Side-chain recognition between a minibinder and a Nocardia WXG100 protein

The target is a WXG100 family type VII secretion target from Nocardia: MGFKASAPQMDKFSQDMQKKHDDIAGLITAAHQIADNVNNPSFQGQAGRAFQSAMEEFLAAASKLNEELNTNAQTVKTIASQFSDSELENYKRIHAADMVEVPQLKM

The starting design is an 83-residue minibinder: DKAKKKLEKQFKELRSRKKNAYKLAKKFLKNIPPPGEDKDDKKDDVEDMKEAVKGIMDLIDDLIIFLERFIDELDDDLDDDDD

This is the structural model for those sequences.
């Protein structure tokens, strides 16, 4: 059972990445809404400004990272399409009906 | 082959962005003011925000580990030289 990165496994990886991408986007949106709610005079001093700045920087970095994750998911899907091979499937069917033995030359 | 090298390059960028995101999350947690008027609703909002930041980083970490395993599996299938 040699593991090979098969097209179905790669496609599932891509779908799982997309799902996680959507989940992360939702959390970023929720964090942004919370940050908007926390924006008030109690946070106006140096500490409040540093807090808001750190949150904005984090959310921007997280959003950019999530964008890259989506790009990576598309690259995985491209790789999966390269591994999809209906001709290999046809070759296996034809030769499975004919061939029962390992290669004849390896004697 | 081109797509695999592109993915590996993207993954290196992604790890760098994750390190930066962790640094910013740490900066955020360090800058949370102590609850001075902690009887206010603001304390609950701060705790919710901490949980959101932590949740975001946990999911990102999971996804990066997931992608790393995928790339490792591609290398194992096409591996020529380990050293």
């Amino acid at each position: 059972m040699g593991f090979k990165a098969s097209a179905p496994q790669m496609d599932k990886f891509s779908q799982d990445m997309q799902k996680k991408h959507d989940d992360i986007a939702g959390l970023i949106t929720a964090a942004h809404q919370i940050a908007d709610n926390v924006n008030n005079p109690s946070f106006q001093g140096q500490a409040g400004r540093a807090f808001q700045s750190a949150m904005e920087e984090f959310l921007a970095a997280a959003s950019k990272l999530n964008e890259e994750l989506n790009t990576n998911a598309q690259t995985v899907k491209t790789i999966a399409s390269q591994f999809s091979d209906s001709e290999l499937e046809n070759y296996k069917r034809i030769h499975a009906a004919d061939m029962v033995e390992v290669p004849q030359l390896k004697m | 082959d081109k797509a695999k090298k592109k993915l590996e390059k993207q993954f290196k960028e992604l790890r760098s962005r994750k390190k930066n995101a962790y640094k910013l999350a740490k900066k955020f947690l360090k800058n949370i003011p102590p609850p001075g008027e902690d009887k206010d609703d603001k304390k609950d909002d701060v705790e919710d925000m901490k949980e959101a930041v932590k949740g975001i980083m946990d999911l990102i970490d999971d996804l990066i580990i997931f992608l790393e395993r995928f790339i490792d599996e591609l290398d194992d299938d096409l591996d020529d030289d380990d050293d």

The site is a largely helical, nonpolar surface. The binder's first helix runs along target residues from Ile79 to Phe51, and its second returns past Ile34, Leu27 and Phe13. All structures and effects here are computed, not measured, and come from comparing predicted interfaces. Each mutant is built on the best design so far, called the reference. Mutated residues are the binder's, and the partners they touch are the target's.

The first mutant combines D45I, M49Y and I60M. Asp45 lies against Val38, Met49 against Ile34, Ala35, Phe51 and Met55, and Ile60 against Leu65. Predicted affinity is lower. The model cannot place this binder reliably, so no single mutation can be blamed.

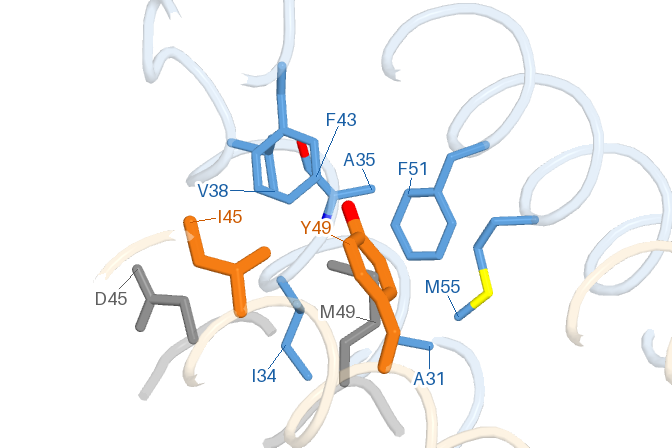
M49Y and D45I near target Ile34, Val38, Phe51 and Met55, with old side chains gray, new ones orange and target residues blue. Each close-up shows one of several predicted models, with close polar atoms joined by dashes; the text counts only contacts that most of the models share.

F66E replaces a ring that touches Phe13 and Asp16. Predicted binding is improved, and this mutant becomes the reference. Glutamate keeps the Phe13 contact and forms a salt bridge with Lys20. A partly charged patch probably suits a residue that offers both a short carbon stem and a charged tip.

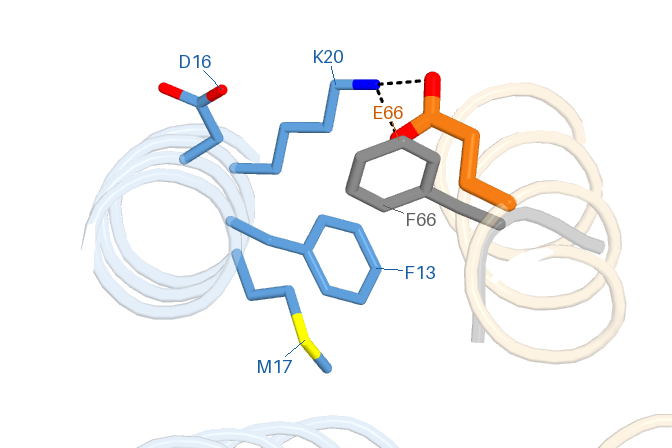
F66E with target Phe13, Asp16 and Lys20.

Q10S, I32M and E66V alter a hydrogen bond to Thr75, a loop contact with Phe51 and the new salt bridge, respectively. The calculation strongly disfavors the combination and finds no dependable binding arrangement. Serine has less reach and valine no charge, but their effects cannot be separated from that of I32M.

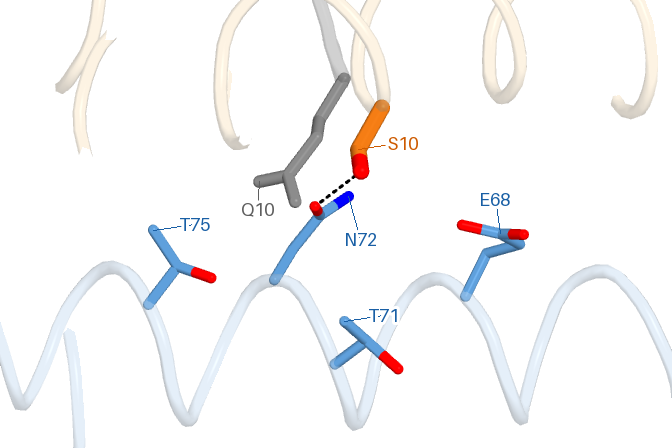
Q10S with target Thr71, Asn72 and Thr75.

A3M, L7Q and M57D come next. Ala3 touches Ile79, Leu7 sits among Asn72, Thr75, Val76 and Ile79, and Met57 meets Phe58. Predicted affinity is much lower, and the binder's placement is uncertain. Putting an amide and a carboxylate against nonpolar groups may cost hydration without offering enough in return.

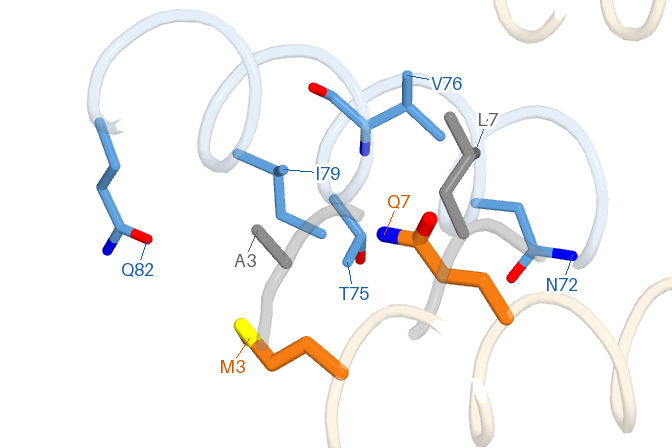
L7Q and A3M with target Thr75, Val76 and Ile79.

Another mutant carries A25E, L67A and F70V. Ala25 touches Phe58, Leu67 contacts Phe13, Met17 and Asn72, and Phe70 contacts Met10, Phe13 and Val76. Predicted binding is essentially unchanged, so the reference stays. Glu25 still meets Phe58, Val70 retains only Phe13, and Ala67 scarcely reaches it. A new hydrogen bond from binder Gln10 to target Asn72 may offset some lost packing.

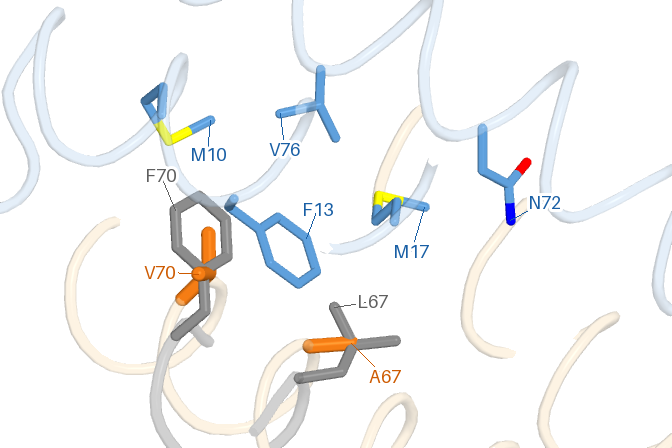
F70V and L67A with target Met10, Phe13, Met17 and Val76.

L14S, D45E and D77L are tried together. Leu14 rests on Leu65, Glu68 and Leu69, Asp45 on Val38, and Asp77 hydrogen-bonds to the backbone of Ala5. The predicted effect is negative. Ser14 trades its packing for a hydrogen bond to Asn72, Glu45 keeps Val38, and Leu77 touches Ala5 and Phe83 without the backbone bond. Either exchange of contacts could be costly.

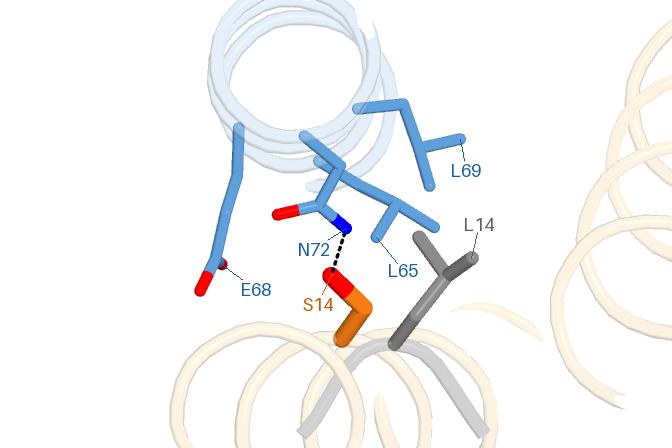
L14S with target Leu65, Glu68, Leu69 and Asn72.

K42L, L63A and E73D involve a lysine that grazes Asn37, Val38 and Asn40, a leucine against Met17, Lys20 and Leu69, and a glutamate against Phe3. The set is computed to be favorable and enters the reference. Leu42 now lies on the target's loop at Ser42 and Phe43, Ala63 gives up Met17, and Asp73 keeps Phe3. Covering Phe43 with leucine is a plausible gain, though no mutant isolates it.

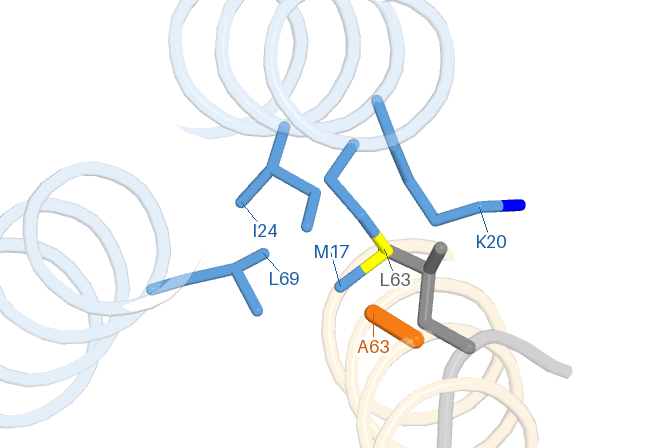
L63A with target Met17, Lys20 and Leu69.

In A3L, L24K and F70M, the old side chains touch Ile79 (Ala3), Glu57 and Phe58 (Leu24), and Phe3, Met10, Phe13 and Val76 (Phe70). Predicted affinity stays about level, and none is kept. Leu3 adds Gln82, Lys24 adds Ala61 and a salt bridge with Glu57, and Met70 loses only Phe3. The gains may be small or may cancel against losses.

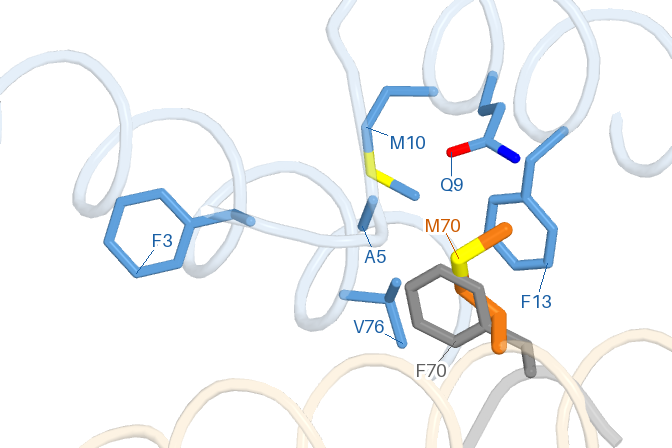
F70M with target Phe3, Met10, Phe13 and Val76.

G55A adds a methyl group where glycine only brushes Leu27. The predicted effect is neutral, and glycine stays. Alanine is just as marginal a partner, so it probably buries little extra surface.

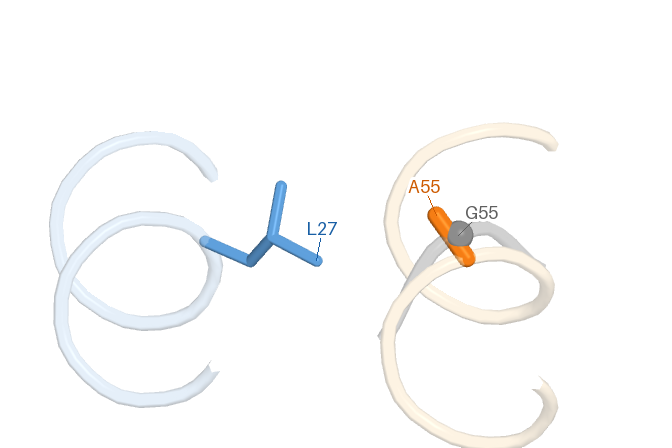
G55A with target Leu27.

A52L enlarges a residue that touches Ala31. The calculation shows no clear preference, leaving alanine in place. Leucine also reaches Leu27 and Ala30, but binder Asp48, Val53 and Ile60 lose contacts, which suggests that packing is merely redistributed.

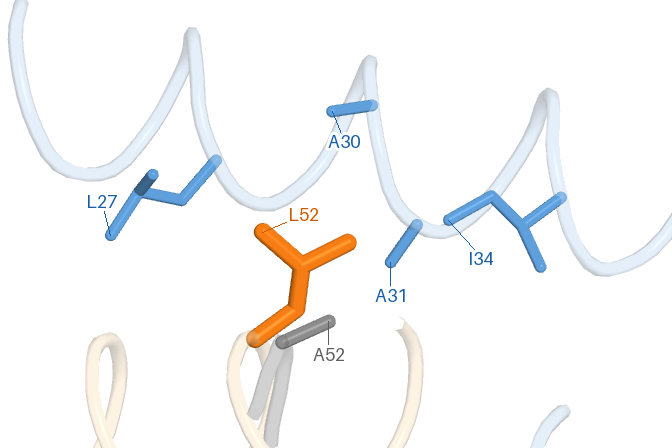
A52L with target Leu27, Ala30 and Ala31.

D1H, A3L and L24A follow. Asp1 has no stable partner, Ala3 touches Ile79, and Leu24 touches Glu57 and Phe58. Predicted affinity is higher, and all three are carried forward. His1 remains free, Leu3 spans Thr78, Ile79 and Gln82, and Ala24 keeps both partners. Binder Gln10 and Phe11 gain hydrogen bonds to target Asn72 that involve backbone atoms. The first helix may settle better, but A3L also appeared in a neutral mutant and cannot simply take the credit.

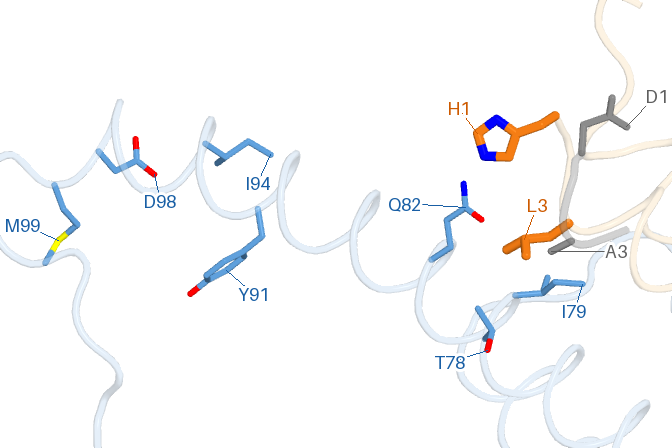
A3L and D1H with target residues including Thr78, Ile79 and Gln82.

L67T, F70M and D81L change the leucine on Phe13, Met17 and Asn72, the ring on Met10, Phe13 and Val76, and a tail residue with no lasting contact. Predicted binding is greatly reduced. Met70 keeps its partners and Leu81 finds Phe3 and Phe83, but Thr67 loses Met17, and the recently gained bonds to Asn72 disappear. Disturbance around Asn72 may contribute.

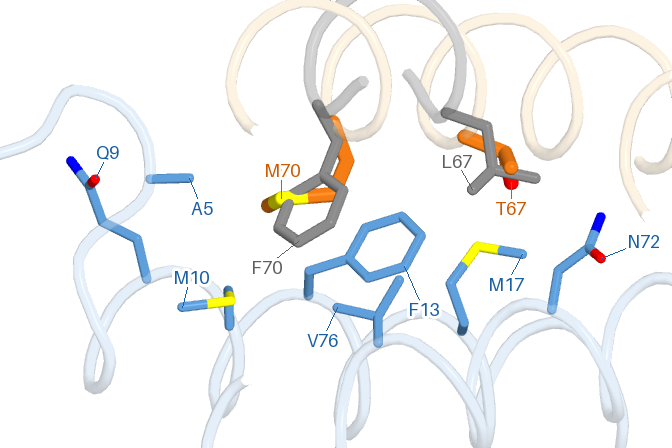
F70M and L67T with target Met10, Phe13, Met17 and Asn72.

D77L is then tested alone, in a reference where Asp77 makes only glancing contact with Phe3. It is computed to be unfavorable. Leucine gains Ala5 and Phe83, so the contacts do not explain the result. Both mutants containing Leu77 nevertheless fall behind.

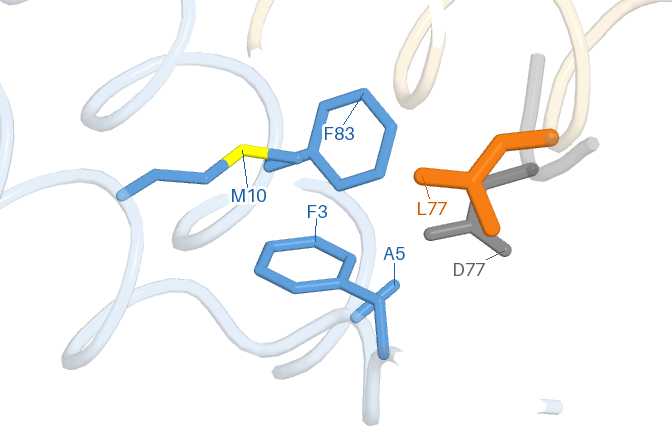
D77L with target Phe3, Ala5 and Phe83.

L67T by itself replaces the leucine touching Phe13, Met17 and Asn72. Predicted affinity is lower, though the drop is smaller than with F70M and D81L. Threonine keeps only Phe13, and binder Leu3 and Gln10 also shed contacts. Because alanine was tolerated here in an earlier combination, size alone is an unlikely cause. Threonine's hydroxyl may suit this mostly nonpolar spot poorly, or its branching may strain the helix.

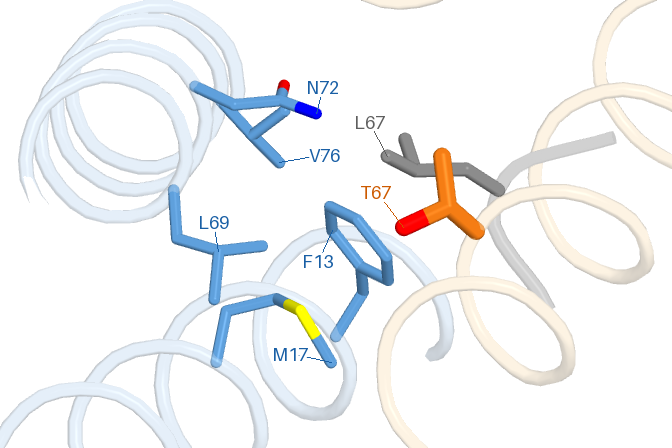
L67T with target Phe13, Met17 and Asn72.

A21T alters a contact with Ala61. Predicted binding holds steady, and the mutation is not retained. Threonine adds Phe58 and Ala62, perhaps balanced by the loss of binder Gln10's bond to target Asn72.

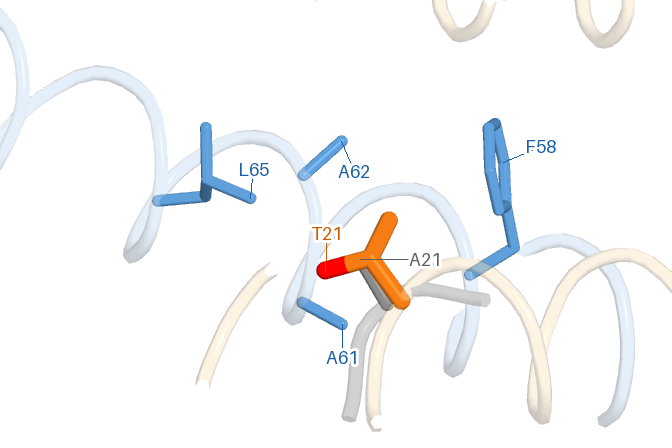
A21T with target Phe58, Ala61 and Ala62.

L3Y, M49W and D76Y introduce aromatic rings. Leu3 lies on Thr78, Ile79 and Gln82, Met49 on Ala31, Ile34 and Met55, and Asp76 has no regular partner. The mutant is disfavored by the calculation. Tyr3 keeps the same partners, Trp49 exchanges Ala31 for Val38, Phe43 and Phe51, and Tyr76 reaches Met1, while binder Gln10 again loses its Asn72 bond. Both mutants with a ring at position 49 fare worse, hinting at crowding, although both carry other mutations.

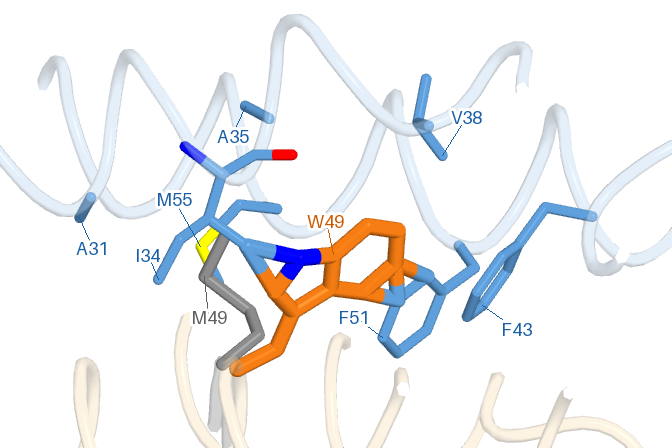
M49W with target Ile34, Val38, Phe43, Phe51 and Met55.

The best design carries D1H, A3L, L24A, K42L, L63A, F66E and E73D. Its interface is confidently modelled, and its predicted binding is far better than that of the starting design.

Its sequence is: HKLKKKLEKQFKELRSRKKNAYKAAKKFLKNIPPPGEDKDDLKDDVEDMKEAVKGIMDLIDDAIIELERFIDDLDDDLDDDDD

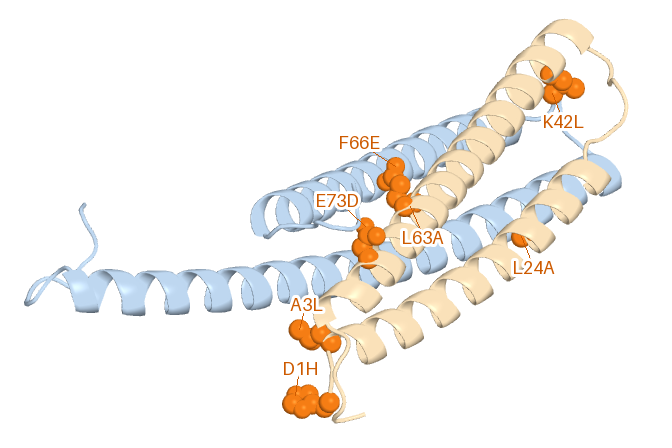
The final complex, with the target pale blue, the binder pale orange and side chains that differ from the start as orange spheres.

The predictions favor a long nonpolar interface with polar support. On the binder's first helix, Leu3 and Leu7 cover the target's Ile79 region, Leu14 covers Leu65 and Leu69, and Phe28 covers Phe51 and Met55, while Gln10 hydrogen-bonds to Asn72 and Thr75. On the second, Leu42 meets Phe43, Met49 meets Ile34, Val53, Ile56 and Met57 surround Phe58, and Leu67 and Phe70 meet Phe13. Many of these positions were changed only in groups or not at all, so their individual needs are inferred.

The clearest computed preferences in the binder are glutamate over phenylalanine at 66 (although its Lys20 salt bridge is not evident in the final model), leucine over threonine at 67, and aspartate over leucine at 77. Alanine suffices at 24 and 63, and extra bulk at 21, 52 or 55 brings no predicted gain. More tentatively, the predictions argue against aromatic rings at 49 and polar residues at 7, 14 and 57.